Researcher: The target is a stress-response A/B barrel domain-containing protein from Acidobacteriota: MAVIMRLVQQFEHSKREEFIALEKQFAALEHRGILPRGERLIPISSRDPGNTLIWQASFKDLCAAQAALKLFETNPEHTELAHKQKHFFKDAWIEFYEVLEC

The starting nanobody, numbered sequentially along its chain, is: QVQLQESGGGLVQAGGSLRLSCAASGFLFIGSRIGWYRQAPGKEREFVAAINFIFFTKYADSVKGRFTISRDNAKNTVYLQMNSLKPEDTAVYYCAAKASDSSGGYKYWGQGTQVTVSS

In silico complex, binder last:
């Protein structure tokens, strides 16, 4: 079953520019094939406040999604950027969805 | 099924240290938010500390600088290092997990571990 993983990230309002600048560096790693490629979403009309950035990606199954999380924890280029970015978070969490086929 | 098991509580003199452990099973640990709460007799349960999948931590003001939360994903375990303990830290300490961190997600609680700090 295909799985959608969503990293819901709330940044400090005053740190929007710094947060997004780091997200562009994460995206460069994705484009180089170092990290799984995902979409970055900013709210237009949602329950999420405007200081939210969602990263989401599709995986073939839950095992593949868990492997991506492990890669985020262990890859040194990701870890370096994550250490810089952590100072800009207000909150963050993860959601998993199973894709329902109709 | 989801299980959370606290350990490491006990009796300690003021100024002492304890390390609590919360072993988790039956849910997606690495993607979860795990926290510690405490409840003294006759008082409401209060937040102590939490840690999420990106190692973002939050602490209650009353424990900042004295308590440290950490996680070991290989062991599916979250730790609470409690230093410079005070008699007012005496409480039953509960581990809690949100297996889905979405609004309205289910919450799981351990059975609690007693911490008693003598003056």
């Amino acid at each position: 079953m295909a799985v959608i993983m969503r990293l819901v990230q709330q940044f400090e309002h005053s740190k929007r520019e710094e947060f997004i600048a780091l997200e562009k560096q994460f995206a460069a790693l994705e484009h180089r094939g170092i990290l799984p490629r995902g979409e970055r979403l900013i709210p237009i009309s949602s329950r999420d406040p405007g200081n939210t950035l969602i990263w989401q990606a599709s995986f073939k199954d839950l095992c593949a999604a868990q492997a991506a999380l492990k890669l985020f924890e262990t890859n040194p280029e990701h870890t370096e950027l994550a250490h810089k970015q952590k100072h800009f978070f207000k909150d963050a969490w993860i959601e998993f969805y199973e894709v329902l086929e109709c | 099924q989801v299980q959370l098991q606290e350990s490491g509580g006990g009796l300690v003199q003021a100024g002492g240290s304890l390390r609590l452990s919360c072993a988790a099973s039956g849910f997606l640990f690495i993607g979860s938010r795990i926290g510690w709460y405490r409840q003294a007799p006759g008082k409401e349960r209060e937040f102590v500390a939490a840690i999420n999948f990106i190692f973002f931590t939050k602490y209650a003001d009353s424990v900042k600088g004295r308590f440290t939360i950490s996680r070991d994903n290989a062991k599916n375990t979250v730790y609470l290092q409690m230093n410079s303990l005070k008699p007012e830290d005496t409480a039953v300490y509960y581990c809690a997990a949100k297996a889905s961190d979405s609004s309205g997600g289910y919450k799981y609680w351990g059975q609690g571990t007693q911490v008693t700090v003598s003056s």

Modeller: All structures and effects on binding discussed here come from computational prediction rather than measurement.

Researcher: The first change is F56→L, at a CDR2 residue resting against target F89, K90 and D91. Is predicted binding stronger or weaker?

Modeller: Stronger, so this mutant becomes the parent sequence. Leucine keeps target F89 and D91 but lets go of K90. Binder F53 and N73 gain packing against target A92 and E73 respectively, while binder D101 leaves target W93. A smaller hydrophobe may let the loop settle better.

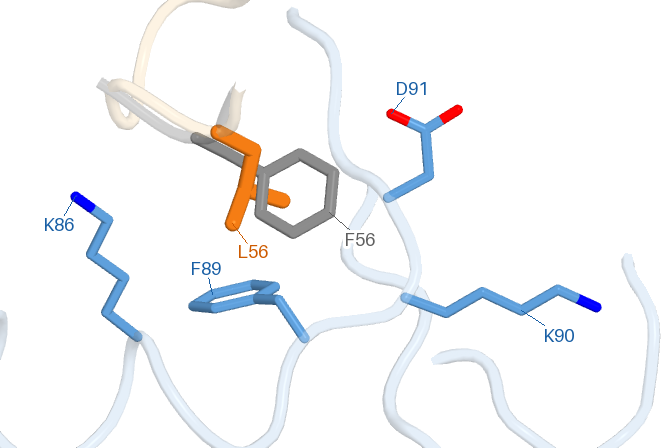
F56→L beside target F89, K90 and D91, with the old side chain gray, the new one orange and target residues blue. Each close-up shows one of several predicted models, with close polar atoms joined by dashes; some don't hold up in repeat predictions, and the text doesn't count them.

Researcher: Binder I54, also in CDR2, touches target F89 and A92. Does I54→Y raise, lower or preserve predicted binding?

Modeller: It lowers it. Tyrosine adds target W93, but binder R33 loses its salt bridge to target D91, and binder F53 trades target L7 for L69. The larger ring seems to disturb its neighbours.

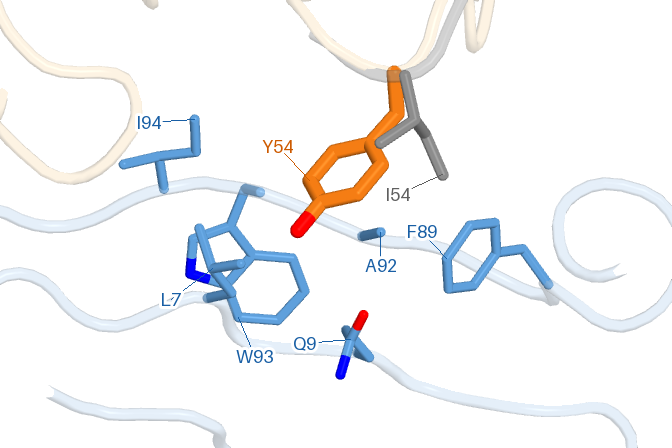
I54→Y with target L7, F89, A92 and W93.

Researcher: Binder F55 makes a backbone hydrogen bond to target K86, and binder L56 meets target F89 and D91. Does F55→E with L56→N improve modelled binding over the parent sequence?

Modeller: No, it declines sharply, and the nanobody has no reliable placement. Two polar replacements may strip useful hydrophobic surface from CDR2, though their effects cannot be separated.

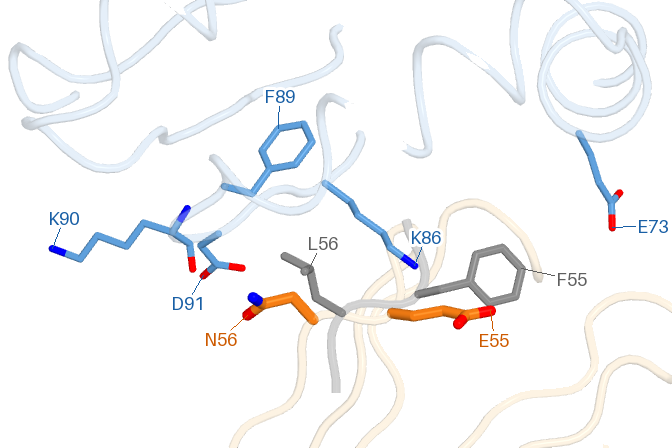
F55→E and L56→N with target K86, F89 and D91.

Researcher: In CDR1, G31 only grazes target I94. Is G31→M expected to bind more strongly or more weakly?

Modeller: More weakly. Methionine finds no lasting contact, and binder L28 comes away from target Q66 and F96. A long side chain here probably unsettles the loop.

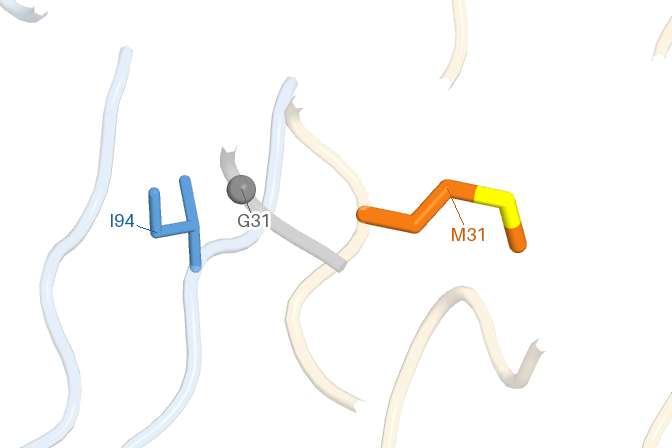
G31→M with target I94.

Researcher: Binder L28 lies against target Q66 and F96, and binder F53 against target L7, A92, W93 and I94. What does L28→Q with F53→W do to predicted binding?

Modeller: It lowers it, leaving the binding geometry uncertain. Lost hydrophobic packing at 28 or crowding at 53 could be responsible.

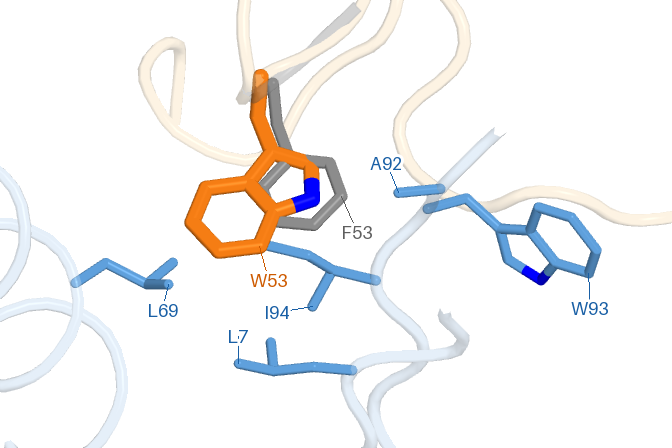
F53→W with target L7, A92, W93 and I94.

Researcher: In CDR2, N52 hydrogen-bonds to the backbone of target A92, part of the patch under binder F53. Does N52→Q with F53→L improve computed binding?

Modeller: No, it is on a par, and neither change is kept. The nanobody shifts: its Q52 bonds to the backbone of target I94, and its L53 meets target L69, E73 and I94. Binder F29 replaces L28 against target Q66 and F96, while binder I54 leaves target F89. Gains and losses apparently cancel.

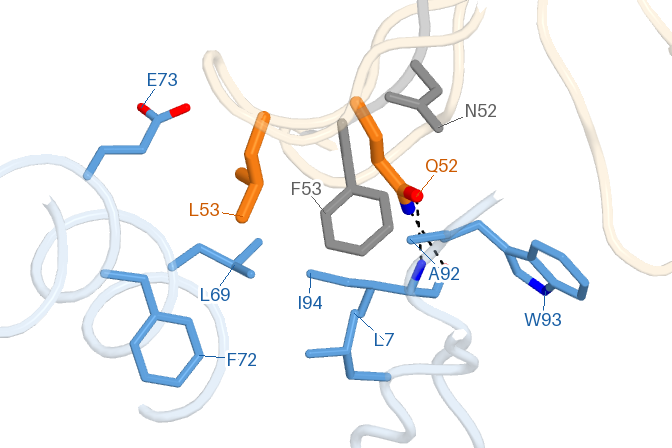
N52→Q and F53→L with target L69, E73, A92, W93 and I94.

Researcher: N52→S alone shortens that partner of the target A92 backbone. Is predicted binding stronger or weaker?

Modeller: Weaker. Serine only brushes target A92, and the hydrogen bond disappears. It is probably too short to span the gap that asparagine bridges.

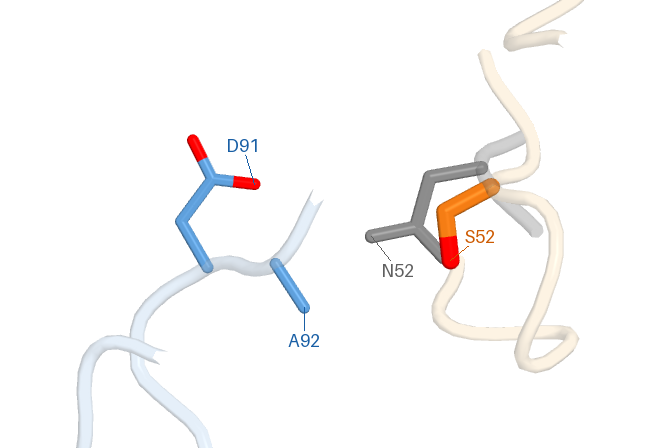
N52→S with target D91 and A92.

Researcher: Back at binder G31, with its faint touch on target I94, does G31→Y raise, lower or preserve modelled binding?

Modeller: It lowers it. Tyrosine packs against target L69 and I94, and binder L28 gains target L62, but binder I30 loses target L69. The ring may displace a neighbour that fits better, so new contacts need not mean a better design.

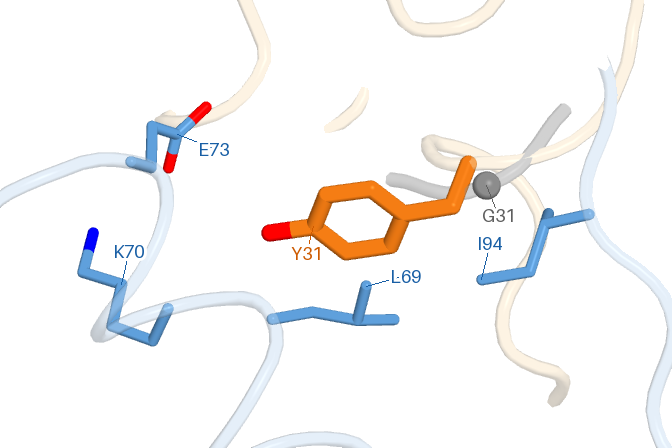
G31→Y with target L69, K70, E73 and I94.

Researcher: Binder F53 covers target L7 and A92 through I94, while binder F55 bonds to target K86. Does F53→Y with F55→L improve predicted binding?

Modeller: No, it stays about level, and the parent sequence stands. Tyrosine keeps the same partners, leucine keeps the backbone hydrogen bond, and binder D101 regains target W93. Both changes look conservative here, since a backbone bond need not depend on a particular side chain.

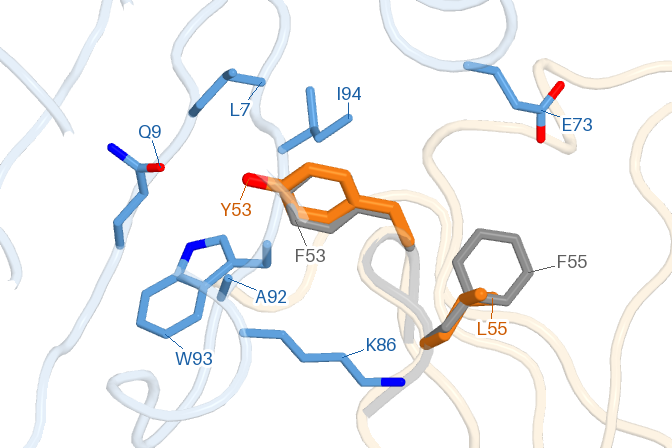
F53→Y and F55→L with target L7, K86, A92, W93 and I94.

Researcher: G31→W with L56→E replaces the glycine near target I94 and the leucine on target F89 and D91. Is this mutant's expected binding stronger or weaker?

Modeller: Much weaker, with no dependable pose. Tryptophan may crowd CDR1, and glutamate may be repelled by target D91, but either or both could drive the loss.

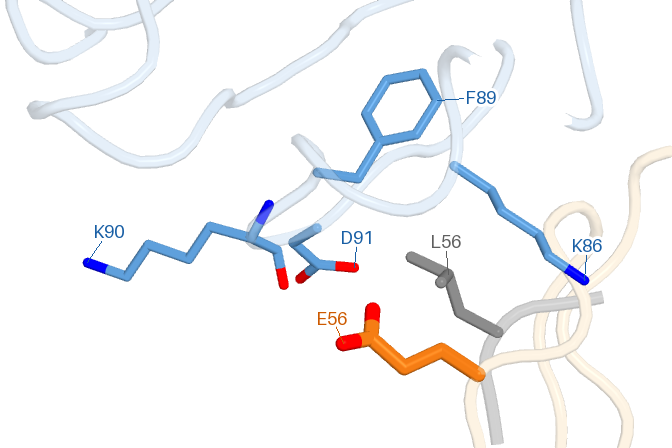
L56→E with target K86, F89, K90 and D91.

Researcher: Now F53→Y, over target L7 and A92 through I94, comes with D101→T, at a CDR3 residue lacking stable contact. Does the pair raise, lower or preserve predicted binding?

Modeller: It raises it, and both changes enter the parent sequence. Binder Y53 keeps the same partners, T101 makes no consistent contact, and S100 gains target F96. Removing a charge might help CDR3 settle, but neither change is tested alone, and the contacts explain little.

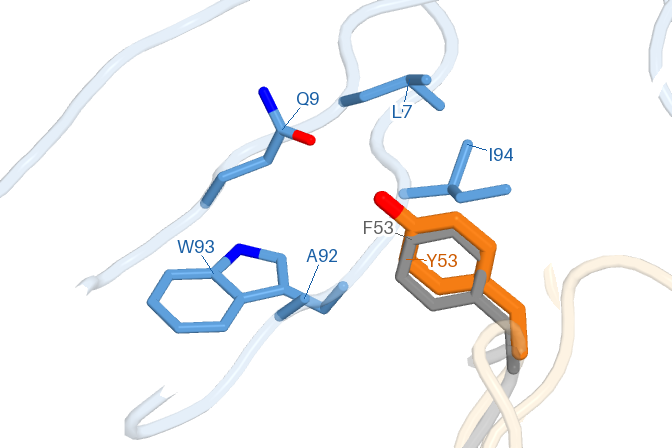
F53→Y with target L7, Q9, A92, W93 and I94.

Researcher: In CDR1, L28 sits against target Q66 and F96. Does L28→T improve computed binding over this parent sequence?

Modeller: No, it declines. Threonine holds neither partner, and binder S100 also loses target F96, although binder F27 picks up target L62. Leucine's longer hydrophobic reach seems to matter.

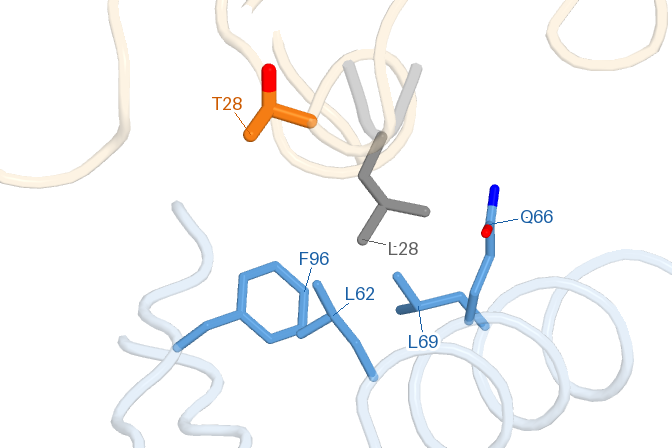
L28→T with target L62, Q66 and F96.

Researcher: R33 in CDR1 forms a salt bridge with target D91, and binder Y53 covers target L7 and A92 through I94. With R33→Y and Y53→I, is predicted binding stronger or weaker?

Modeller: Far weaker, and the mutant cannot be placed with confidence. Giving up both a charge pair and the broad ring at 53 plausibly removes two anchors, though their shares are unknown.

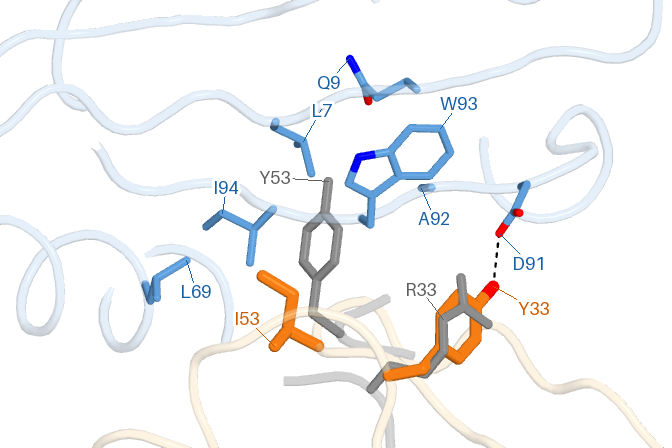
R33→Y and Y53→I with target L7, D91, A92, W93 and I94.

Researcher: In CDR2, I54 touches target F89 and A92, and binder K58 also pairs with target D91. How does I54→E with K58→L affect modelled binding?

Modeller: It lowers it greatly, and no trustworthy pose emerges. The pair puts an acid on a hydrophobic patch and removes a positive charge beside a target acid. Both are likely costs.

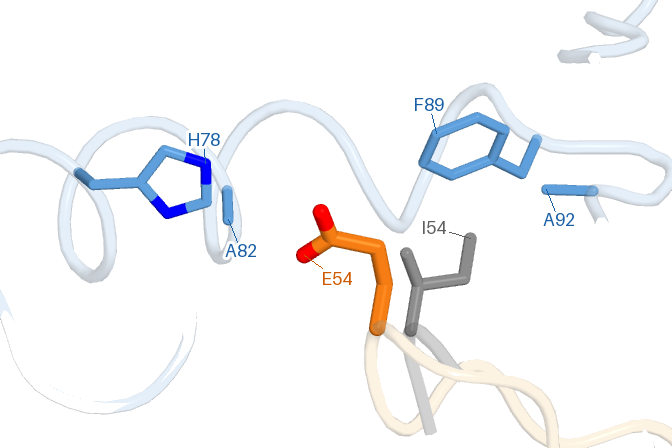
I54→E with target H78, A82, F89 and A92.

Researcher: L28→H with R33→Y alters the leucine on target Q66 and F96 and the arginine paired with target D91. Does predicted binding improve?

Modeller: No, it declines. Histidine packs against and hydrogen-bonds to target Q66 but misses F96, while tyrosine merely skims target D91, A92 and W93. The new bond apparently cannot repay the lost packing and salt bridge.

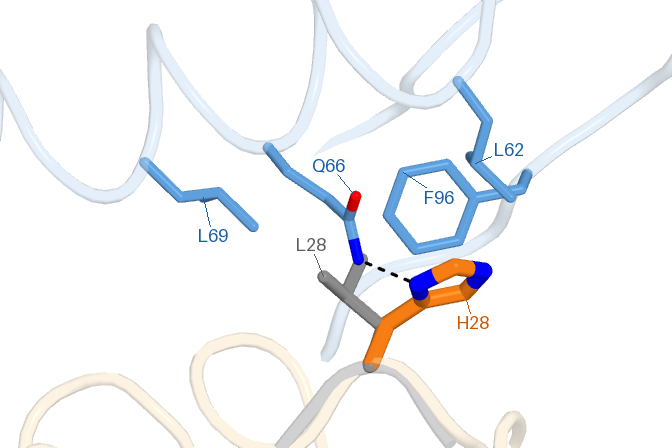
L28→H with target L62, Q66 and F96.

Researcher: S102 in CDR3 has no persistent target contact. Is S102→P expected to bind more strongly or more weakly?

Modeller: Neither; it is about equal and is not kept. Proline meets target W93, but binder S100 leaves target F96, which looks like an even trade.

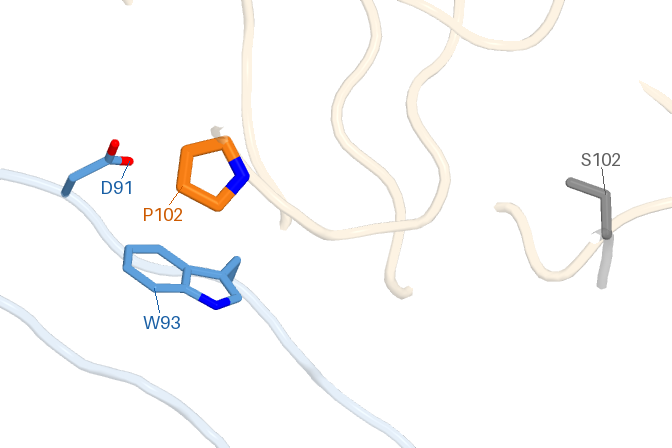
S102→P with target D91 and W93, the old binder overlaid on the new pose.

Researcher: Binder G31 now lightly brushes target L69 and I94. Does G31→A raise, lower or preserve predicted binding?

Modeller: It raises it, and alanine joins the parent sequence. Its methyl group rests against target I94 and F96 without costing contacts elsewhere. Given the methionine and tyrosine mutants, the space probably suits only a small side chain.

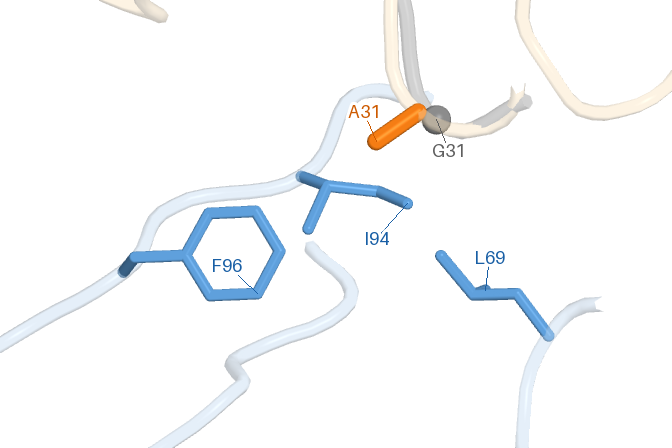
G31→A with target L69, I94 and F96.

Researcher: Binder I54 still touches target F89 and A92. Does I54→Y improve computed binding in this updated parent sequence?

Modeller: No, it declines again. Tyrosine adds target L7 and W93, but the pose moves, and binder Y53 gives up target L7, A92 and W93 while gaining L69. The adjacent rings appear to compete for one patch.

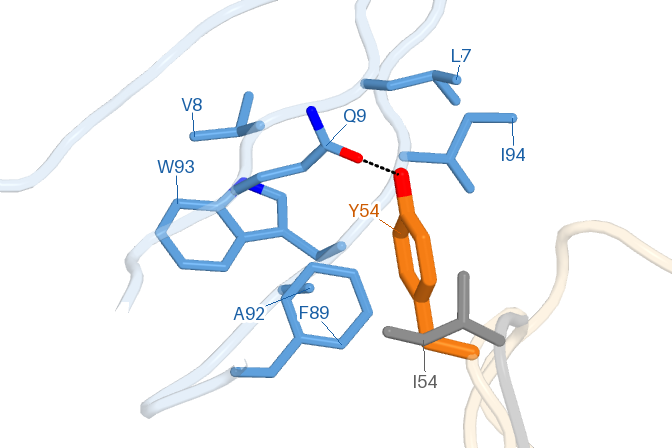
I54→Y with target L7, F89, A92, W93 and I94.

Researcher: In CDR3, neither S100 nor S102 now holds a stable contact. With S100→G and S102→P, is predicted binding stronger or weaker?

Modeller: Stronger, and both changes are kept. Proline lies against target W93, glycine grazes target W93 and I94, and binder N52 gains a hydrogen bond to target D91. Glycine's flexibility may help the loop accommodate proline. However, proline's neutral result alone comes from a parent sequence without A31, so glycine cannot take sole credit.

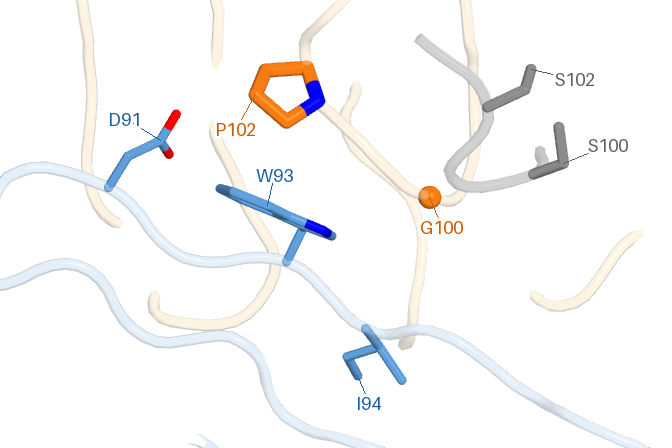
S100→G and S102→P with target D91, W93 and I94, the old binder overlaid on the new pose.

Researcher: Which design is best overall?

Modeller: The one carrying G31→A, F53→Y, F56→L, S100→G, D101→T and S102→P. Its predicted binding is far better than the starting nanobody's, and its interface is confidently modelled: QVQLQESGGGLVQAGGSLRLSCAASGFLFIASRIGWYRQAPGKEREFVAAINYIFLTKYADSVKGRFTISRDNAKNTVYLQMNSLKPEDTAVYYCAAKAGTPSGGYKYWGQGTQVTVSS

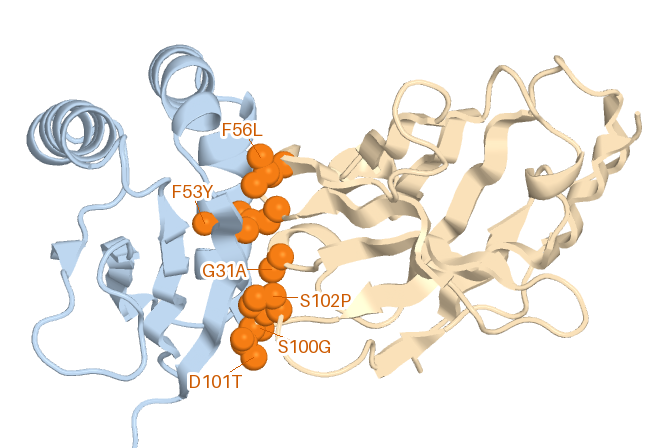
The final complex, with the target pale blue, the binder pale orange and side chains that differ from the start as orange spheres.

Researcher: What does this target want from a binder?

Modeller: The predictions favor closely fitted hydrophobic packing along target F89 to F96, supported by polar anchors. Binder R33 and K58 supply positive charges for target D91, and binder N52 offers an amide that reaches both that acid and the target A92 backbone.

In this pose, they favor phenylalanine or tyrosine at binder position 53, over target L7 and A92 through I94, with a compact hydrophobe at 54 against target F89. Leucine is preferred to phenylalanine at binder 56, although it is not among the final design's main contacts. In CDR1, L28 and I30 cover the target helix from L62 to K70, while a small alanine at 31 fits against target I94 and F96. In CDR3, the favored combination is G100, T101 and P102, with the last two on target W93.

The predictions argue against bulk at binder positions 31 and 54, and against short polar residues at 28 and 52. They also disfavor acids at 54 through 56 and removal of the charges paired with target D91, though that evidence comes from mutants with paired changes.